Sequence changes in a helical minibinder against a MarR family transcriptional regulator

The target was a MarR family transcriptional regulator from Thermoprotei, or possibly one domain of it. Proteins of this family bind DNA and control transcription. No laboratory measurements were used: the structures and the effects on binding described here are all computational predictions.

Target sequence: MGDRRKQYPDLSDEEYKVLTYFMSNVSVGEILAVRELESIMGLKEPRRIIESLIEKGYIERGSGCYNLSRKKFPRS

The starting design was a helical minibinder of 76 residues.

Starting binder sequence: SGEEGSSLEAYYRHQRAIEEVRKKDPDAPFEDFVRALEKIVGRRLSKSQLRLLRRMVRTARHEWRREREAAAAAAQ

The two are predicted to dock like this:
Amino acid sequence: MGDRRKQYPDLSDEEYKVLTYFMSNVSVGEILAVRELESIMGLKEPRRIIESLIEKGYIERGSGCYNLSRKKFPRS
Amino acid sequence: SGEEGSSLEAYYRHQRAIEEVRKKDPDAPFEDFVRALEKIVGRRLSKSQLRLLRRMVRTARHEWRREREAAAAAAQ
């Protein structure tokens, strides 16, 4: 629990930062997510990082949105 | 789904209201953004519309601040 960063050794620091954003925002519209990651969190190319997380199975593409993976992060 | 079309439509409607307020007074209180969006939608805002608006106004204000800082730095 206290070492959450260490649970994701396959992630870069930027990827981990984006994953934690989606852990707090489990479903976010694509445009708003990219905008917040860029403007609030200071990430230069957040779409590329999100695509990498989708490839690794942490994030899923929804209808006009990004969702935290239910398979890796069950809600119940 | 209808959520996809509605979500994008809501996003751009919110953004338009925010831009209209910025033109008049970038330091306007949140209540001005609410009134601007109410004029566009033609009715009082729902809780979800208010939540999205507050979230988007926060992000916009962050961006405007950074734009001012960048402009000031370039002028030096």
């Amino acid at each position: 629990m206290g070492d959450r960063r260490k649970q994701y050794p396959d992630l870069s620091d930027e990827e981990y930062k984006v994953l934690t954003y989606f852990m707090s925002n489990v479903s976010v519209g694509e445009i708003l997510a990219v905008r917040e990651l860029e403007s609030i969190m200071g990430l230069k190319e957040p779409r590329r990082i999100i695509e990498s997380l989708i490839e690794k199975g942490y994030i899923e593409r929804g209808s006009g949105c990004y969702n935290l993976s239910r398979k890796k992060f069950p809600r119940s | 789904s209808g959520e996809e079309g509605s979500s994008l439509e809501a996003y751009y409607r919110h953004q338009r209201a925010i831009e209209e307020v910025r033109k008049k007074d970038p330091d306007a209180p949140f209540e001005d953004f609410v009134r601007a969006l109410e004029k566009i939608v033609g009715r009082r805002l729902s809780k979800s519309q208010l939540r999205l608006l507050r979230r988007m106004v926060r992000t916009a204000r962050h961006e405007w601040r950074r734009e001012r800082e960048a402009a000031a730095a370039a002028a030096q």

In its modelled complex, the binder used its first and third helices. They faced a largely helical patch of the target containing Ile31, Leu32, Arg35, Glu36, Ser39 and Ile40, with Asn25 in a nearby loop. From helix 1, the binder's Tyr11 packed against Ile31 and Leu32 and hydrogen-bonded to Arg35, Tyr12 packed against Ile31, and Gln15 hydrogen-bonded to Arg35. From helix 3, Arg55 paired with Glu36, hydrogen-bonded to Asn25 and packed against Leu32 and Glu36. Thr59 lay against Arg35 and Ile40, His62 lay against Ile40, and Glu63 formed a salt bridge with Arg35 while also contacting Ser39. The patch thus combined nonpolar side chains with a central positive charge.

Each step below began from the best design so far, and an edit was carried forward only if it was predicted to improve on that design.

1. The first edit placed proline in place of Glu63 on helix 3 of the binder. Glu63 had formed a salt bridge with the target's Arg35, and had hydrogen-bonded to and packed against Ser39. The edit was predicted to destabilize the complex strongly and was not kept. The model gave no dependable placement for Pro63, so its contacts cannot be described. Proline carries no charge to pair with Arg35 and tends to disrupt helices, which probably explains the loss.

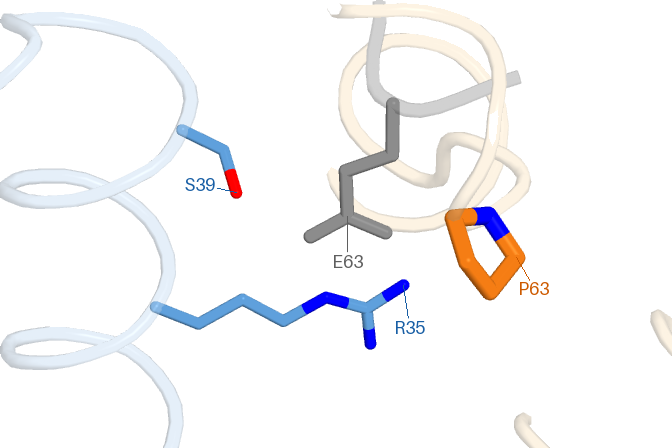
Proline in place of Glu63, laid onto the earlier design's pose, with the old side chain gray, the new one orange and the target's Arg35 and Ser39 blue. These views use one predicted model apiece and draw its polar contacts as dashes; a bond that most other predictions lack is treated as absent in the text.

2. The next edit was isoleucine in place of Ala60, also on helix 3. Ala60 was a small residue that only grazed the target's Arg35. Affinity was expected to fall greatly, and the alanine was retained. The variant's pose was too uncertain to show what Ile60 would touch. Its greater bulk may have been hard to accommodate so close to the target.

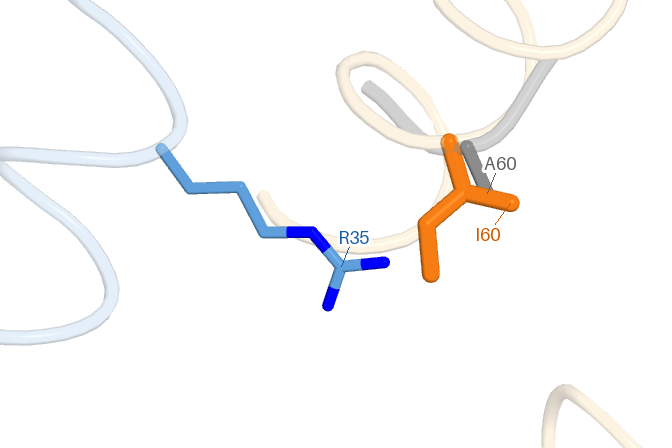
Isoleucine in place of Ala60, with the target's Arg35 drawn.

3. At Tyr11 on helix 1, the edit was leucine in place of Tyr11. The tyrosine had packed against the target's Ile31 and Leu32 and hydrogen-bonded to Arg35. This edit, too, was predicted to destabilize the complex by a large margin, and the best design so far stood. No reliable interface was modelled for Leu11. Leucine is nonpolar but has neither an aromatic ring nor a hydroxyl group, so greasiness alone was apparently not enough here.

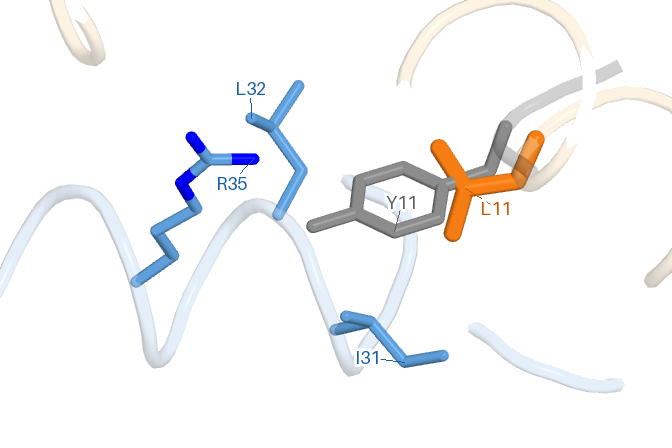
Leucine in place of Tyr11, laid onto the earlier design's pose, with the target's Ile31, Leu32 and Arg35 drawn.

4. Position 63 was edited again, with valine in place of Glu63. The residue being replaced still held its salt bridge to the target's Arg35 and its contacts with Ser39. The edit was expected to reduce affinity severely and was dropped. The prediction offered no trustworthy contacts for Val63. Valine is uncharged and cannot form the salt bridge with Arg35, a likely reason for the result.

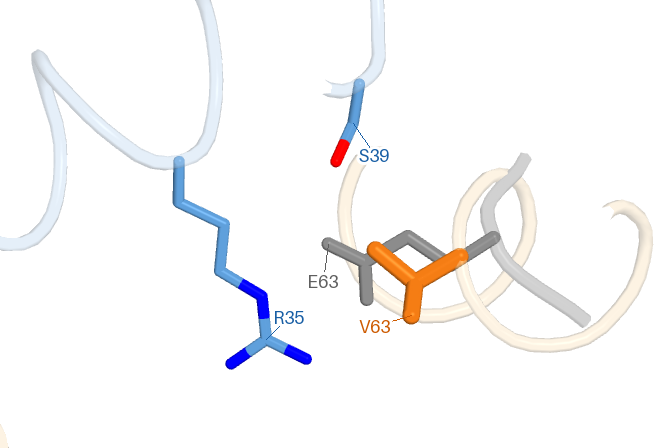
Valine in place of Glu63, with the target's Arg35 and Ser39 drawn.

5. A third edit at this position put aspartate in place of Glu63, keeping the negative charge on a shorter side chain. The original glutamate had both paired with Arg35 and packed against Ser39. Even so, the complex was predicted to be strongly destabilized, and glutamate stayed. Asp63 kept the salt bridge to Arg35 and the hydrogen bond to Ser39, but not the packing on Ser39. Elsewhere, the binder's Tyr11 and Gln15 lost their hydrogen bonds to Arg35 and Tyr12 no longer packed on Ile31, while the binder's Arg58 gained packing on Ile40. The shorter side chain may have held the charge pair only at the expense of neighboring contacts.

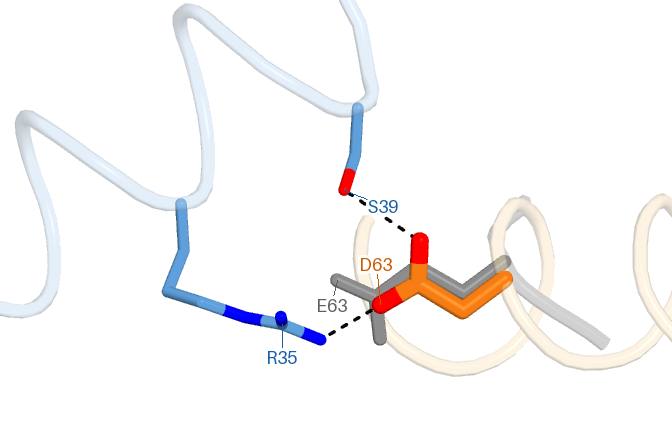
Aspartate in place of Glu63, with the target's Arg35 and Ser39 drawn.

6. The edit moved to helix 2, with glutamate in place of Asp32. Asp32 had no steady contact with the target. The edit was predicted to destabilize the complex, though less drastically than those before it, and was not adopted. Glu32 made no steady contact either. Tyr12 lost its packing on the target's Ile31, and Thr59 its packing on Ile40. Nothing at position 32 itself explains the result.

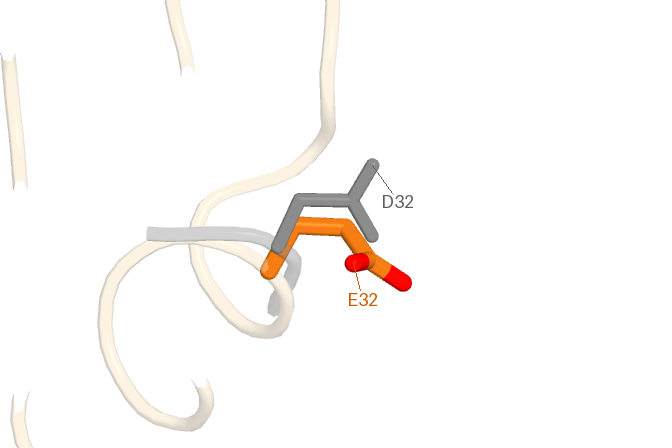
Glutamate in place of Asp32, with no target residue close enough to be drawn.

7. Helix 1 was revisited with asparagine in place of Tyr11, the residue that packed on the target's Ile31 and Leu32 and hydrogen-bonded to Arg35. A large drop in affinity was expected, so tyrosine remained. The modelled pose was too unsure to assign contacts to Asn11. Asparagine is polar but small and not aromatic, and it probably could not replace the tyrosine's nonpolar packing.

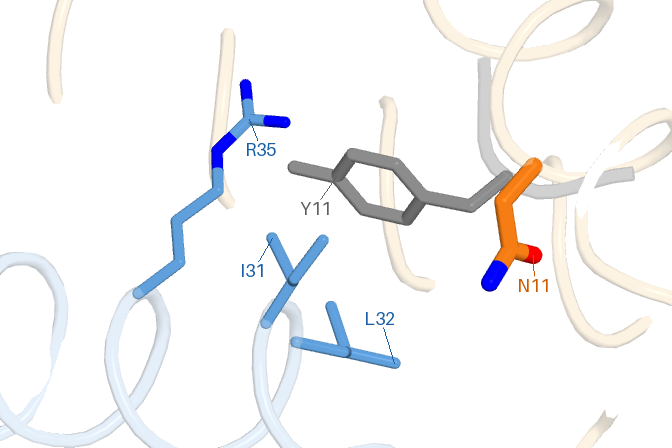
Asparagine in place of Tyr11, laid onto the earlier design's pose, with the target's Ile31, Leu32 and Arg35 drawn.

8. Near the start of helix 3, the edit was glutamate in place of Leu52. The leucine had made only light contact with the target's Leu32. The complex was predicted to be greatly destabilized, and the edit went no further. No firm position emerged for Glu52. Placing a charge where a nonpolar side chain had faced a target leucine is a plausible cause.

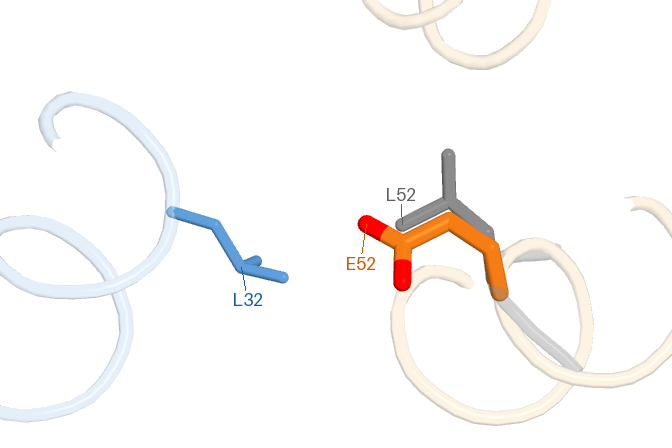
Glutamate in place of Leu52, laid onto the earlier design's pose, with the target's Leu32 drawn.

9. On helix 1, the edit was tryptophan in place of Gln15, which had hydrogen-bonded to the target's Arg35. The edit was expected to reduce affinity by a wide margin, and glutamine was kept. The model did not settle on a convincing arrangement with Trp15. Tryptophan is much larger and mostly nonpolar, so it may have fitted poorly where a polar side chain had met a charged one.

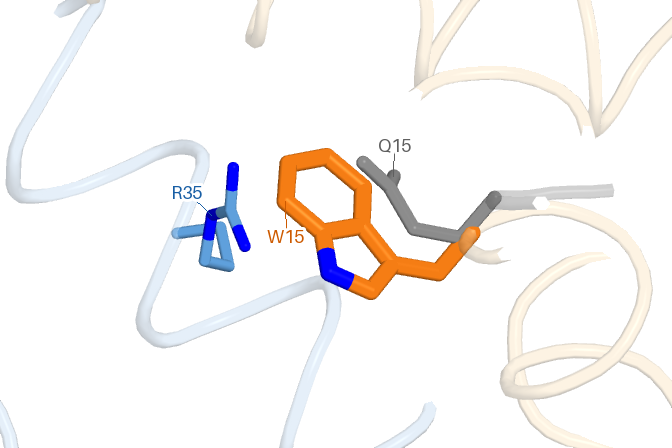
Tryptophan in place of Gln15, with the target's Arg35 drawn.

10. The edit here was methionine in place of Arg58 on helix 3. Arg58 had touched the target's Glu36 only lightly. The predicted stability of the complex was essentially unchanged, and the edit was not carried forward. Met58 made no steady contact with the target. Since the arginine had contributed so little contact, its loss probably mattered little.

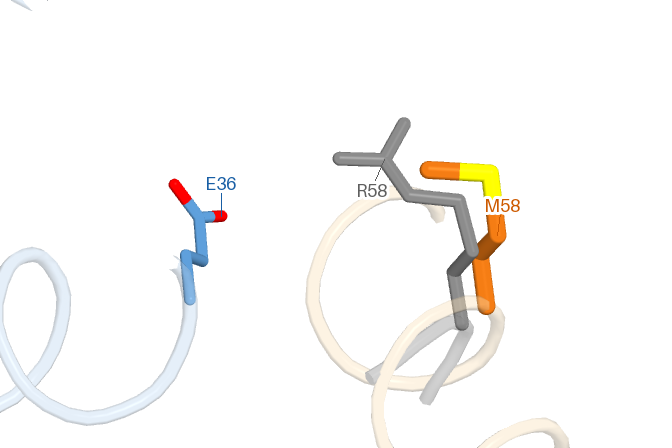
Methionine in place of Arg58, with the target's Glu36 drawn.

11. Further along helix 3, isoleucine was placed in place of His62, which had packed on the target's Ile40. Affinity was expected to stay about the same, so histidine remained. Ile62 made slight contact with Ser39 and Ile40, while Thr59 lost its packing on Ile40. The new nonpolar side chain suited its surroundings in character, but perhaps gained too little contact to matter.

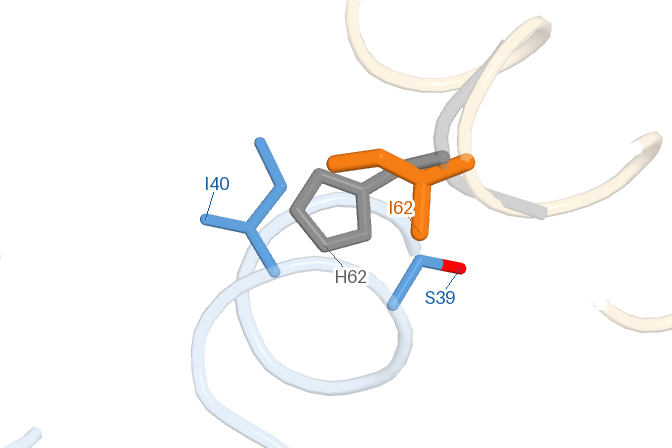
Isoleucine in place of His62, with the target's Ser39 and Ile40 drawn.

12. Tyr11 was edited once more, with glutamate in place of Tyr11. The tyrosine's contacts were unchanged: packing on the target's Ile31 and Leu32, and a hydrogen bond to Arg35. The edit was predicted to destabilize the complex strongly and was set aside. No contacts could be assigned to Glu11 with confidence. A negative charge might seem suited to Arg35, but it probably could not make up for the lost aromatic packing.

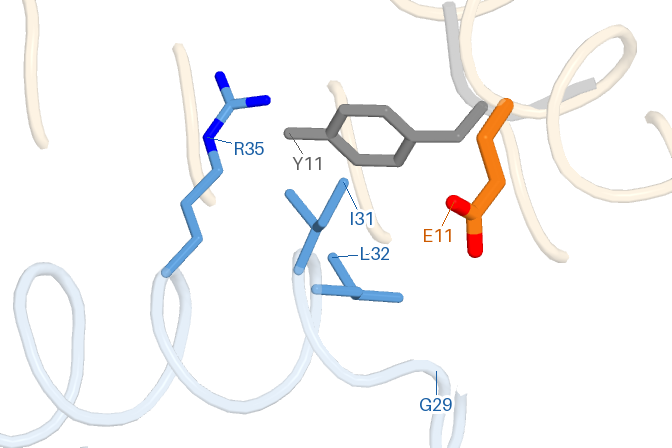
Glutamate in place of Tyr11, laid onto the earlier design's pose, with the target's Gly29, Ile31, Leu32 and Arg35 drawn.

13. Position 62 received valine in place of His62, the histidine that had packed on the target's Ile40. This edit was predicted to stabilize the complex, and it was carried forward into the best design so far. Val62 packed on both Ser39 and Ile40. The binder's Arg58 now packed on Ile40 and Arg66 on Ser39, although Tyr12 lost its packing on Ile31 and Thr59 its packing on Ile40. A compact nonpolar side chain appears to suit this spot, perhaps better than the larger isoleucine.

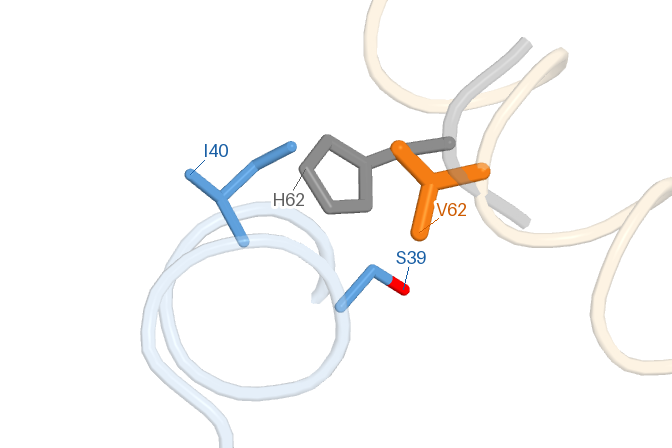
Valine in place of His62, with the target's Ser39 and Ile40 drawn.

14. With Val62 in place, the edit was alanine in place of Leu52, which still made light contact with the target's Leu32. A severe loss of affinity was expected, and leucine was retained. The pose was again too doubtful to read contacts for Ala52. Alanine is nonpolar but much smaller, so the leucine's size probably mattered as well as its polarity.

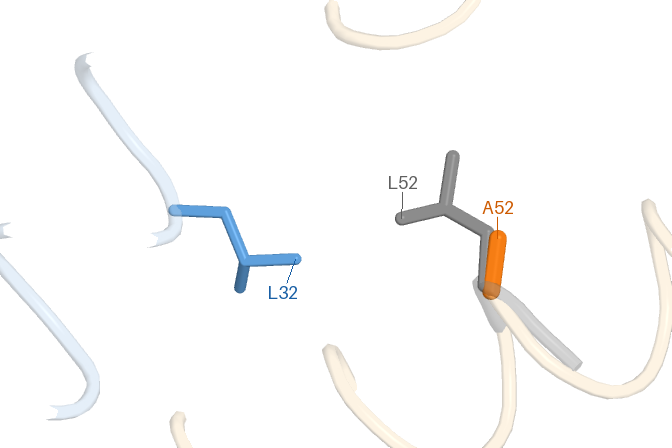
Alanine in place of Leu52, laid onto the earlier design's pose, with the target's Leu32 drawn.

15. The newly placed valine was then edited, with arginine in place of Val62. Val62 had packed on the target's Ser39 and Ile40. The edit was predicted to destabilize the complex heavily, so valine stayed. Arg62 had no dependable modelled placement. A long, charged side chain probably made a poor substitute for a small nonpolar one beside Ile40.

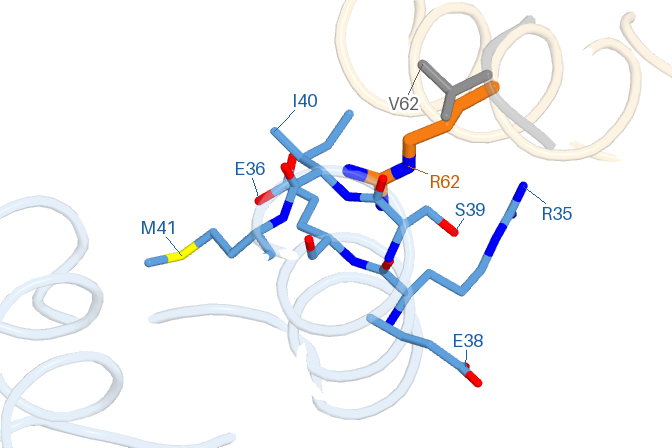
Arginine in place of Val62, laid onto the earlier design's pose, with the target's Arg35, Glu36, Glu38, Ser39, Ile40 and Met41 drawn.

16. Away from the main interface, in a loop near the start of the binder, the edit was glutamine in place of Glu4. The glutamate had no steady contact with the target. No real change in affinity was expected, and the edit was not kept. Gln4 only skimmed the target's Ser63, a contact probably too slight to count.

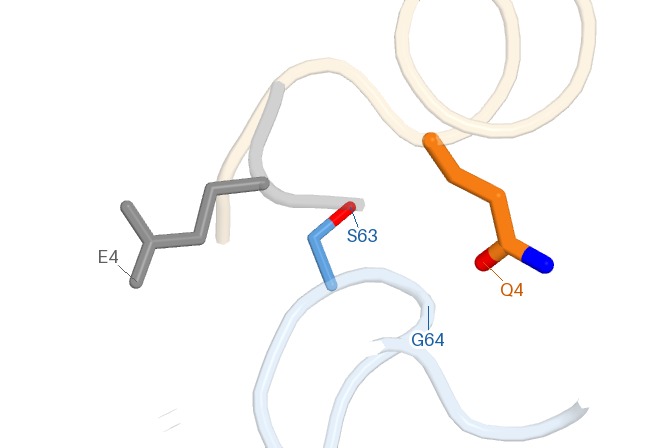
Glutamine in place of Glu4, with the old binder laid onto the new pose and the target's Ser63 and Gly64 drawn.

17. The edit returned to helix 3, with valine in place of Thr59. In the best design so far, Thr59 packed on the target's Arg35. The edit was expected to enhance affinity and became part of the best design so far, alongside Val62. Val59 packed on both Arg35 and Ile40, while Glu63 lost its packing on Ser39. Valine is close to threonine in size but lacks the hydroxyl group, which likely favored contact with the nonpolar Ile40.

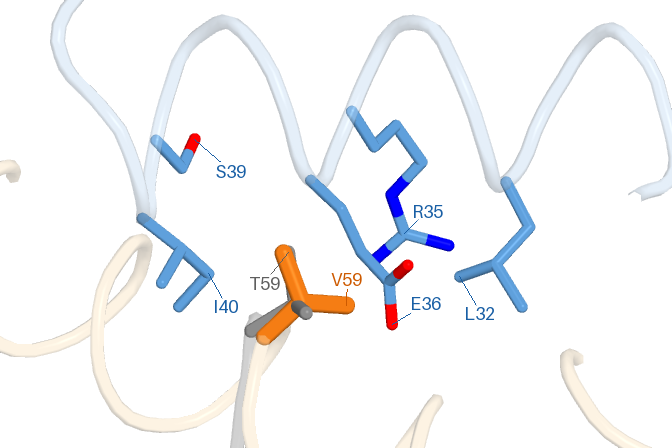
Valine in place of Thr59, with the target's Leu32, Arg35, Glu36, Ser39 and Ile40 drawn.

18. The edit at this step was histidine in place of Arg58, which by now packed on the target's Ile40. The complex was predicted to be about as stable as before, and arginine was kept. His58 touched Ile40 only lightly, and Val62 lost its packing on Ser39. These small losses were not matched by a clear predicted penalty, and the contacts do not explain why.

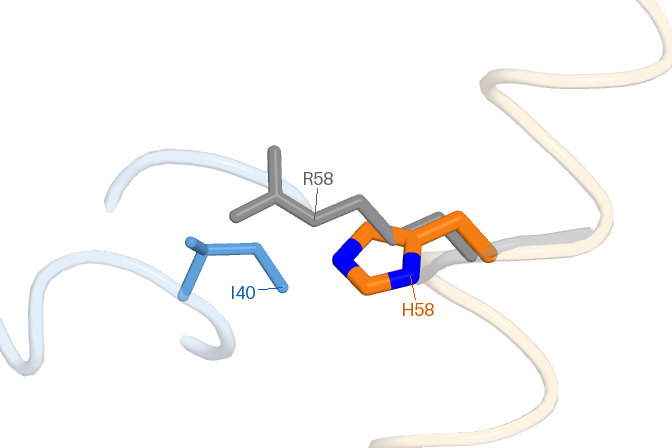
Histidine in place of Arg58, with the target's Ile40 drawn.

The best design overall was the one reached with valine at both 59 and 62. Together, these two edits were predicted to stabilize the complex greatly relative to the starting design.

Final binder sequence: SGEEGSSLEAYYRHQRAIEEVRKKDPDAPFEDFVRALEKIVGRRLSKSQLRLLRRMVRVARVEWRREREAAAAAAQ

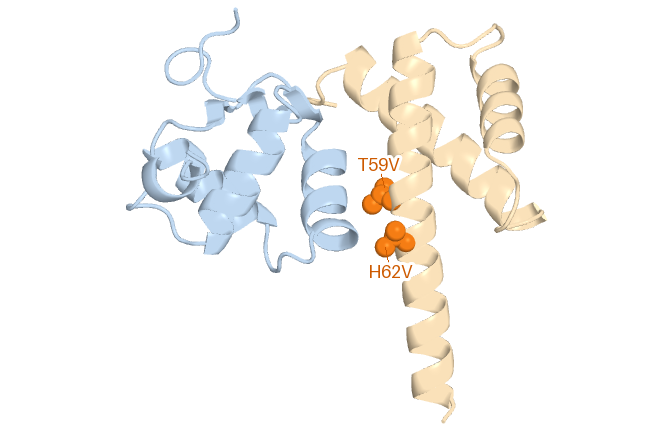
The whole final complex, with the target pale blue, the binder pale orange and the side chains that differ from the start shown as orange spheres.

What this target wants from a binder

The predictions favor a two-helix interface built around the target's Arg35, with nonpolar contacts on either side. On helix 1, they favor tyrosine at position 11, where it packs on Ile31 and Leu32 and hydrogen-bonds to Arg35. Leucine, asparagine and glutamate all fared far worse there. Glutamine is favored over tryptophan at position 15.

On helix 3, position 63 favors glutamate. Proline and valine lack its charge, and aspartate kept the charge but still fared far worse, so side-chain length probably matters too. Around Ile40, the predictions favor valine at positions 59 and 62. At 62, isoleucine was no better than histidine, and arginine was strongly disfavored. Leucine suits position 52 better than glutamate or alanine, and position 60 favors alanine over the bulkier isoleucine.

Arg55, which pairs with the target's Glu36 and hydrogen-bonds to Asn25, and Arg66, which packs on Ser39 and hydrogen-bonds to its backbone, look useful in the final model. Neither was edited, so their importance remains untested, as does that of Tyr12. Position 58 appears tolerant, since methionine and histidine changed little, though each was tried in a different background.

The main things to avoid are losing the aromatic ring at 11, losing or shortening the acidic side chain at 63, and placing charge at 52 or 62. Residues far from the interface also deserve some care: glutamate in place of Asp32 was predicted to be harmful without any direct contact to explain it.